The binder covers a patch of beta strands and neighbouring loops on a HypC/HybG/HupF family hydrogenase formation chaperone from an unclassified Nocardia. The patch mixes greasy side chains with polar and charged ones.

Target sequence: MCLGIPGRVLDILDGYHDQIALIDVSGEQRKVNIGLLGDDPARPGDWVIIHMGFVVEKTDEAGAAAVLDGLRLLQRGDQL

The binder is a nanobody of 118 residues, numbered sequentially along the chain, not by an antibody scheme.

Starting sequence: QVQLVESGGGLVQPGGSLRLSCVDSRSIPSASLDNWYRQAPGKERELVAALIDGITTSYADSVKGRFTISRDNAKNTVYLQMRDLKPEDTAVYYCNLDELGSFEPGPWGQGTQVTVSS

All structures and outcomes here are computed, and none comes from an experiment. Each variant makes one substitution in the parent sequence, the best design so far, and is compared with it.

## Variant 1: position 53

The binder's Asp53, in CDR2, forms a hydrogen bond with the target's Asn33. What happens with glutamine in place of Asp53?

Result: The modelled interface is about the same, and the parent sequence stays. Gln53 keeps the bond and reaches the target's Phe54, but neither that contact nor the loss of charge brings a clear benefit.

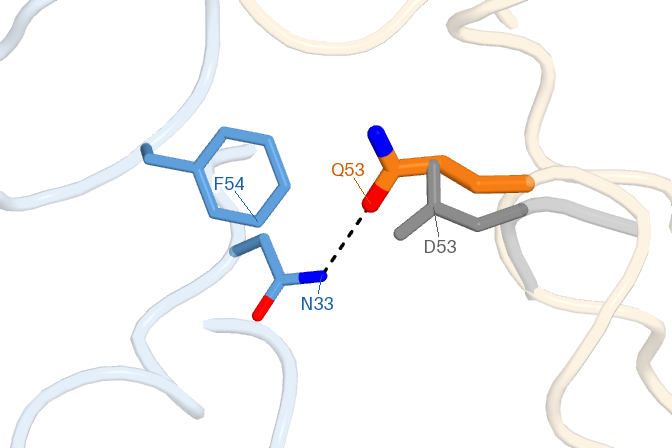
Glutamine in place of Asp53 near Asn33 and Phe54, with the old side chain gray, the new one orange and target residues blue. Only one of the repeated predictions is pictured each time, with dashes for its possible hydrogen bonds; the text counts only contacts that most of the models share.

## Variant 2: position 53

Serine can also form hydrogen bonds, with a shorter reach. How does serine in place of Asp53, the partner of the target's Asn33, compare?

Result: The modelled interface improves, and Ser53 enters the parent sequence. The bond to Asn33 survives, and the binder's Leu100 gains contact with the target's Gly53. Since glutamine is also neutral, serine's small size is the likelier advantage, perhaps letting the surfaces settle together.

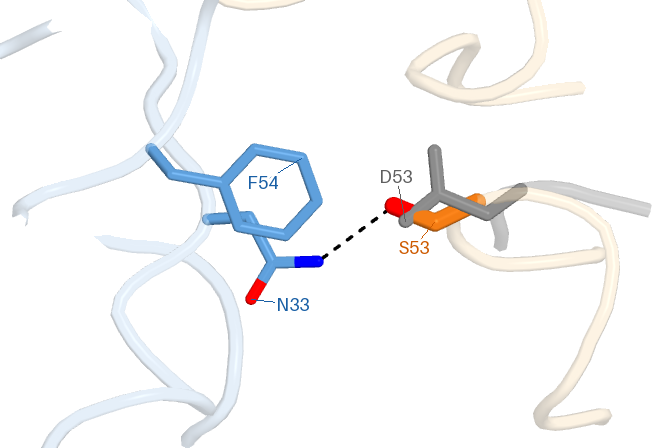
Serine in place of Asp53, with the target's Asn33 and Phe54.

## Variant 3: position 100

In CDR3, the binder's Leu100 rests against the target's Ile20, Lys31, Val32 and Gly53. What does valine in place of Leu100 do?

Result: The modelled interface deteriorates sharply, so leucine stays. The binder can no longer be placed reliably. Valine is hydrophobic too, but it is shorter and branches next to the backbone, so it probably cannot fill the same space.

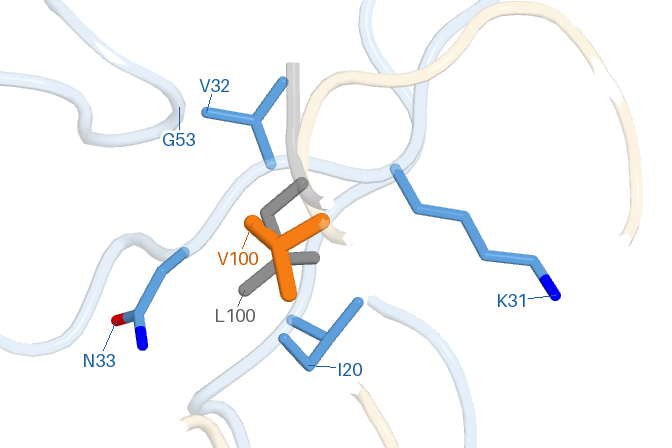
Valine in place of Leu100, with the target's Ile20, Lys31, Val32, Asn33 and Gly53.

## Variant 4: position 52

The binder's Ile52, in CDR2, touches the target's Tyr16 and Ile20. Valine in place of Ile52 keeps the branching and removes one carbon. What follows?

Result: The modelled interface deteriorates, and the substitution is dropped. Val52 still meets Ile20 but loses Tyr16, suggesting that the extra carbon lets isoleucine span both.

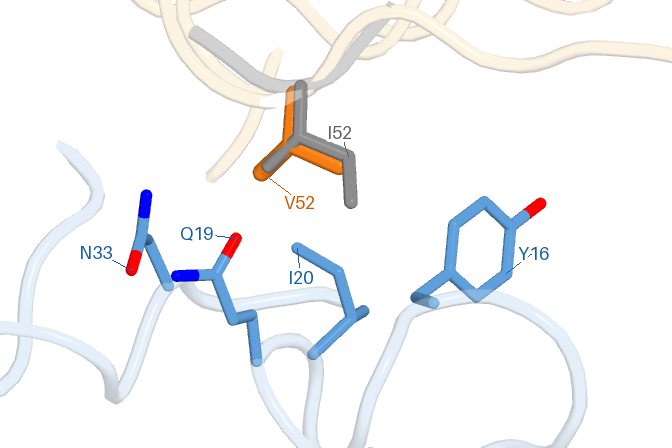
Valine in place of Ile52, with the target's Tyr16, Gln19, Ile20 and Asn33.

## Variant 5: position 100

The target residues around the binder's Leu100 include the positively charged Lys31 as well as Ile20 and Val32. How does glutamate in place of Leu100 fare?

Result: A large deterioration of the modelled interface leaves the parent sequence as it is. No dependable binding geometry emerges. Burying a carboxylate beside hydrophobic groups likely costs more than any attraction to the lysine returns.

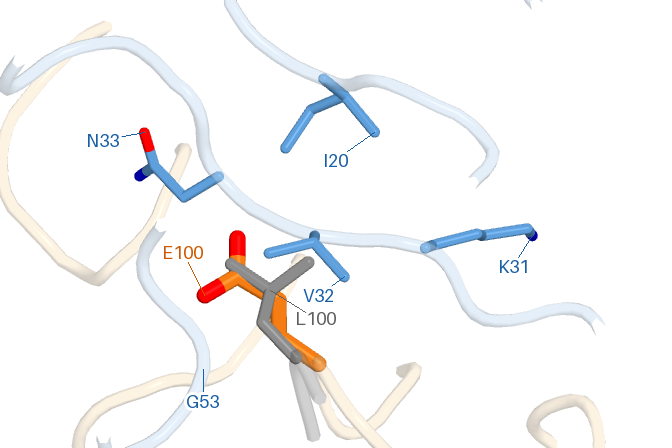
Glutamate in place of Leu100, with the target's Ile20, Lys31, Val32, Asn33 and Gly53.

## Variant 6: position 58

Ser58, in the binder's CDR2, makes a hydrogen bond to the backbone of the target's Gly15. What comes of asparagine in place of Ser58?

Result: The modelled interface deteriorates, and serine is retained. Asn58 keeps the Gly15 bond and both touches and hydrogen-bonds to the target's His17, while the binder's Leu100 loses the target's Gly53. These contacts do not clearly explain the decline.

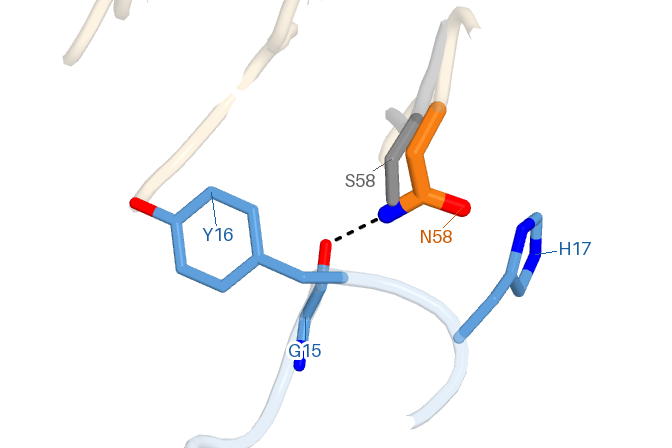
Asparagine in place of Ser58, with the target's Gly15, Tyr16 and His17.

## Variant 7: position 33

In CDR1, the binder's Leu33 lies against the target's Tyr16 and Ile20. What is the effect of alanine in place of Leu33?

Result: The modelled interface deteriorates severely, so Leu33 remains. The prediction fails to settle on a placement for the binder. A lone methyl group probably leaves a gap where leucine meets the two hydrophobic side chains.

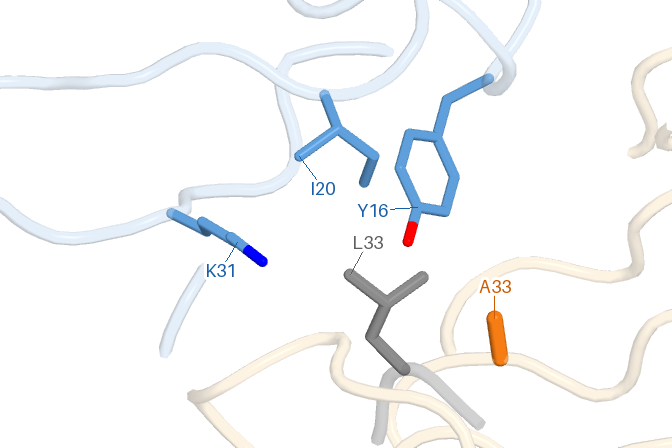
Alanine in place of Leu33, with the target's Tyr16, Ile20 and Lys31.

## Variant 8: position 52

Arginine can lie against aromatic rings, and the binder's Ile52 contacts the target's Tyr16 along with Ile20. What about arginine in place of Ile52?

Result: This variant is set aside, as the modelled interface deteriorates greatly. Its arrangement on the target is uncertain. A long, charged side chain seems ill suited to a spot where even valine falls short of isoleucine's fit.

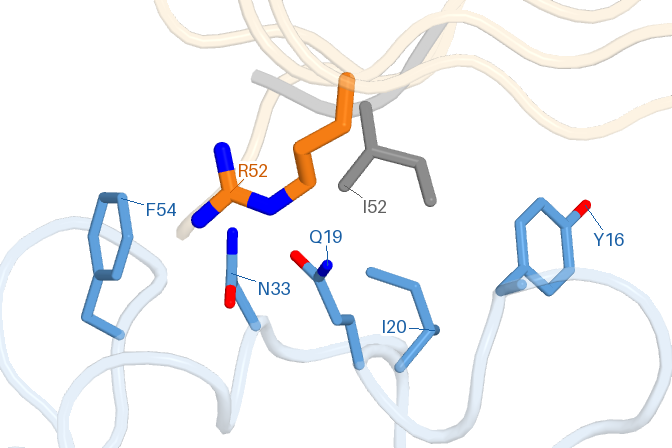
Arginine in place of Ile52, laid onto the parent's pose, with the target's Tyr16, Gln19, Ile20, Asn33 and Phe54.

## Variant 9: position 102

The binder's Ser102, in CDR3, only grazes the target's Arg30. Does threonine in place of Ser102 make a difference?

Result: The modelled interface holds roughly level, and the parent sequence stands. Thr102 brushes the target's Gln29, Arg30 and Lys31, while the binder's Leu100 loses the target's Gly53. Such glancing contacts probably give the added methyl little to do.

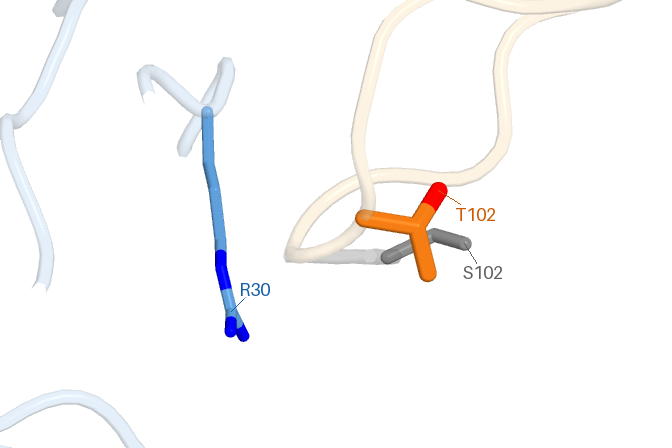
Threonine in place of Ser102, with the target's Arg30.

## Variant 10: position 100

Arginine has a hydrocarbon stem and a charged tip. What happens with arginine in place of Leu100, which meets the target's Ile20, Lys31, Val32 and Gly53?

Result: Again the modelled interface deteriorates sharply, and leucine is kept. No trustworthy complex is predicted. Arginine is probably too long and polar for the site, and repulsion from Lys31 may add to the cost.

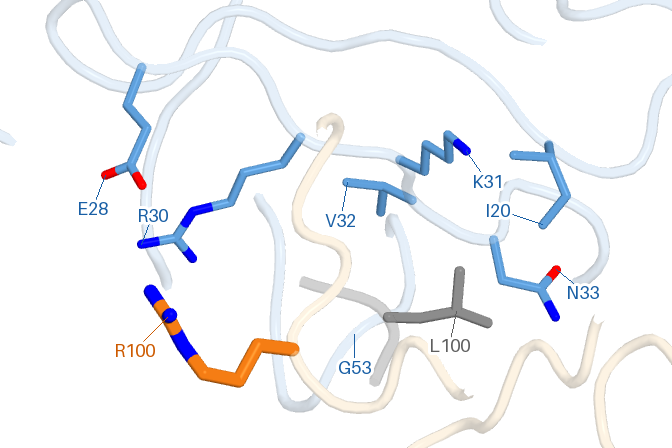
Arginine in place of Leu100, with the target's Ile20, Glu28, Arg30, Lys31, Val32, Asn33 and Gly53.

## Variant 11: position 104

Glu104, in the binder's CDR3, has no lasting contact with the target. What does tyrosine in place of Glu104 change?

Result: The modelled interface is essentially unchanged, and the substitution is not adopted. Tyr104 finds no steady partner either, which likely explains why trading a charge for a ring matters so little.

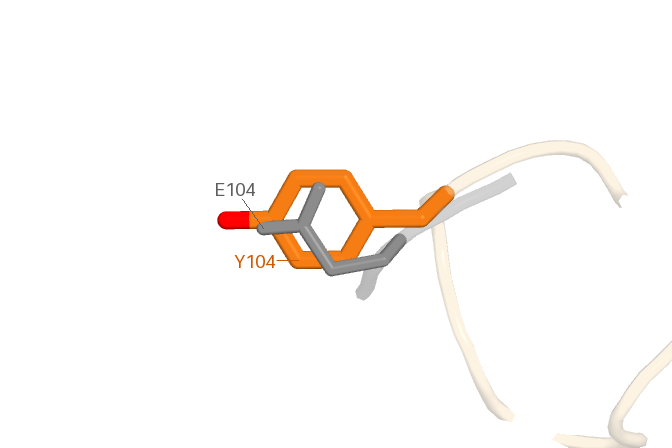
Tyrosine in place of Glu104, with no target residue close enough to draw.

## Variant 12: position 100

An aromatic ring offers a broad face for packing. How does tyrosine in place of Leu100 fare at the site formed by the target's Ile20, Lys31, Val32 and Gly53?

Result: Leucine stays, because the modelled interface deteriorates heavily. The binder's position becomes doubtful. A flat, rigid ring presumably cannot occupy the space as leucine's branched tip does.

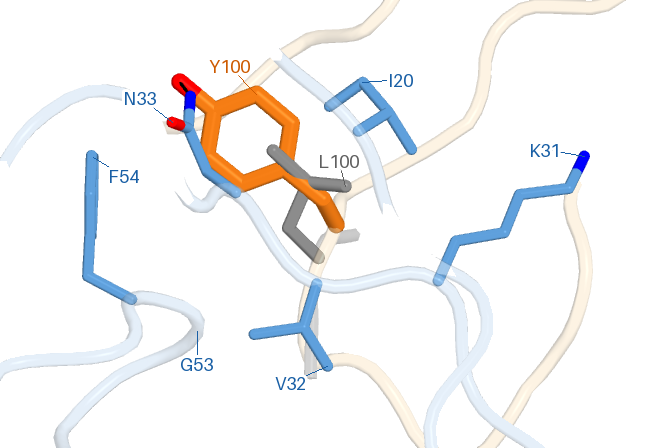
Tyrosine in place of Leu100, with the target's Ile20, Lys31, Val32, Asn33, Gly53 and Phe54.

## Variant 13: position 33

The binder's Leu33 touches the target's Ile20 and the ring of Tyr16. What does phenylalanine in place of Leu33 bring?

Result: The modelled interface deteriorates by a wide margin, and the parent sequence is unaltered. No convincing docked arrangement appears. With alanine also faring badly, this position seems to need a particular size and shape as well as hydrophobicity.

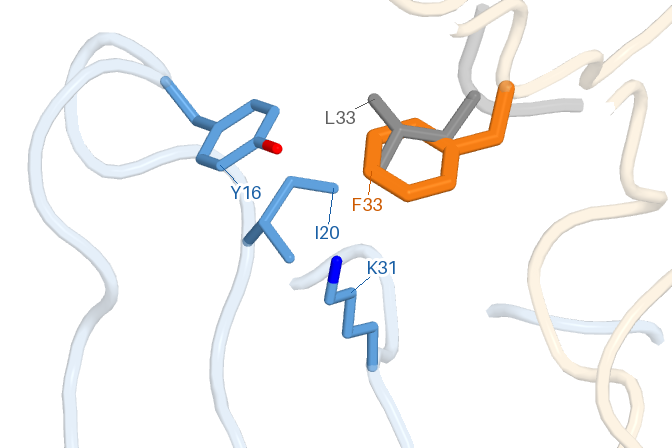
Phenylalanine in place of Leu33, with the target's Tyr16, Ile20 and Lys31.

## Variant 14: position 103

Phe103, in the binder's CDR3, leans on the target's Arg30. Proline is smaller and restricts the backbone. What follows from proline in place of Phe103?

Result: The modelled interface improves, and Pro103 joins Ser53 in the parent sequence. Proline keeps the Arg30 contact and adds the target's Glu28. Its compact ring may fit this surface better, or may steady CDR3 in a suitable shape.

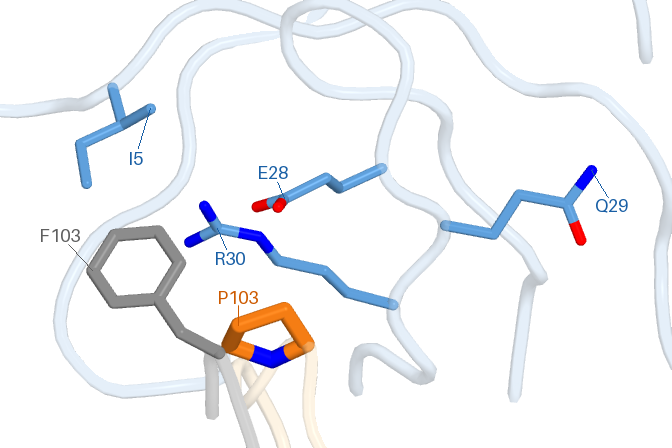
Proline in place of Phe103, with the target's Ile5, Glu28, Gln29 and Arg30.

## Variant 15: position 58

The binder's Ser58 bonds to the backbone of the target's Gly15, and isoleucine has no hydroxyl. What happens with isoleucine in place of Ser58?

Result: Little changes in the modelled interface overall, so serine stays. Ile58 gives up the bond and rests against the target's Tyr16 and His17, while the binder's Leu100 loses the target's Ile20. The new packing may offset these losses.

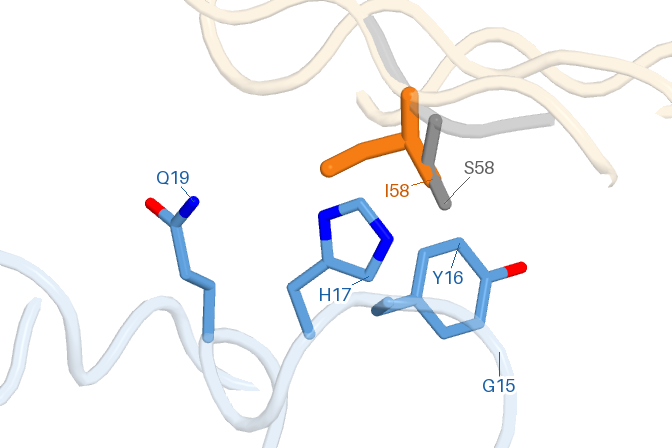
Isoleucine in place of Ser58, with the target's Gly15, Tyr16, His17 and Gln19.

## Variant 16: position 100

Glutamine is uncharged and near leucine in size. How does glutamine in place of Leu100 compare, beside the target's Ile20, Lys31, Val32 and Gly53?

Result: The modelled interface deteriorates steeply, and Leu100 is retained. Gln100 hydrogen-bonds to the target's Asn33 and touches Gly53, but loses Ile20, Lys31 and Val32. The polar bond apparently cannot replace leucine's close hydrophobic fit.

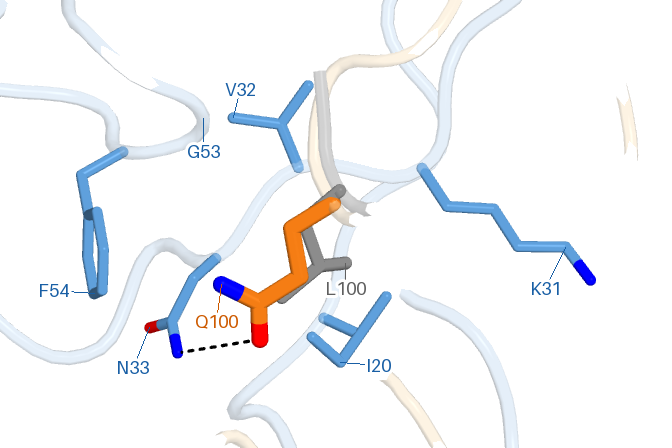
Glutamine in place of Leu100, with the target's Ile20, Lys31, Val32, Asn33, Gly53 and Phe54.

## Variant 17: position 31

Ala31, in the binder's CDR1, makes only faint contact with the target's Met52. What does asparagine in place of Ala31 do?

Result: The modelled interface improves, and Asn31 is carried forward. It hydrogen-bonds to the backbone of Met52 and lies against the target's Phe54. The binder's Ser53 also gains Phe54, while Leu100 loses the target's Gly53. Asparagine probably has the reach and polarity to engage a loop that alanine only skims.

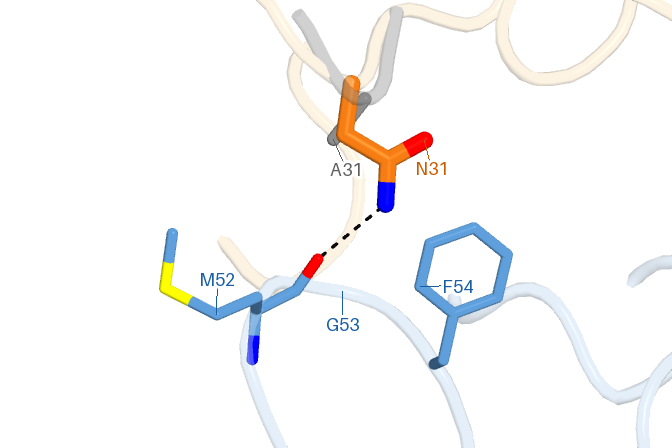
Asparagine in place of Ala31, with the target's Met52, Gly53 and Phe54.

## What this target wants

The best design combines Asn31, Ser53 and Pro103. Its modelled interface improves greatly on the start and is predicted with confidence.

Final sequence: QVQLVESGGGLVQPGGSLRLSCVDSRSIPSNSLDNWYRQAPGKERELVAALISGITTSYADSVKGRFTISRDNAKNTVYLQMRDLKPEDTAVYYCNLDELGSPEPGPWGQGTQVTVSS

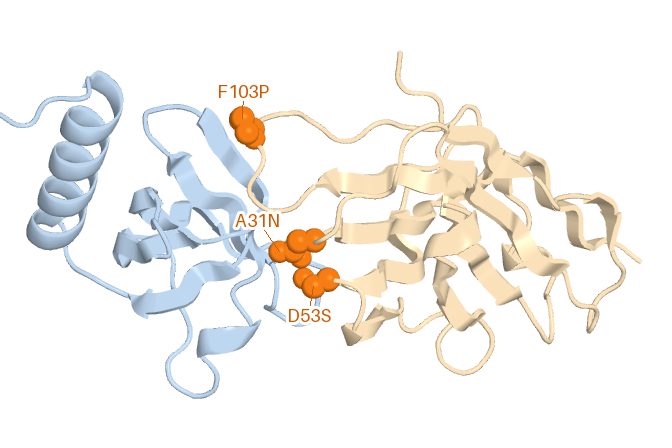
The whole final complex, with the target pale blue, the binder pale orange and the side chains that differ from the start as orange spheres.

The predictions favor a closely fitted aliphatic core: binder Leu33 and Ile52 against the target's Tyr16 and Ile20, and binder Leu100 against Ile20, Lys31 and Val32. Several untested binder residues accompany this core. Asn35, Leu47 and Ala50 surround the target's Tyr16, while Asp98 forms a salt bridge with its Lys31 and Gly101 bonds to that residue's backbone.

Around the core, the predictions favor compact side chains: asparagine at binder position 31 for the target's Met52 backbone and Phe54, serine at 53 for its Asn33, and proline at 103 for its Glu28 and Arg30. Position 58 accepts serine or isoleucine better than asparagine, and the substitutions tried at 102 and 104 matter little.

The predictions disfavor smaller side chains at any core position, aromatic rings at 33 or 100, arginine at 52, and polar or charged groups at 100. An extra hydrogen bond is no guarantee of gain, least of all when it comes at the expense of core packing.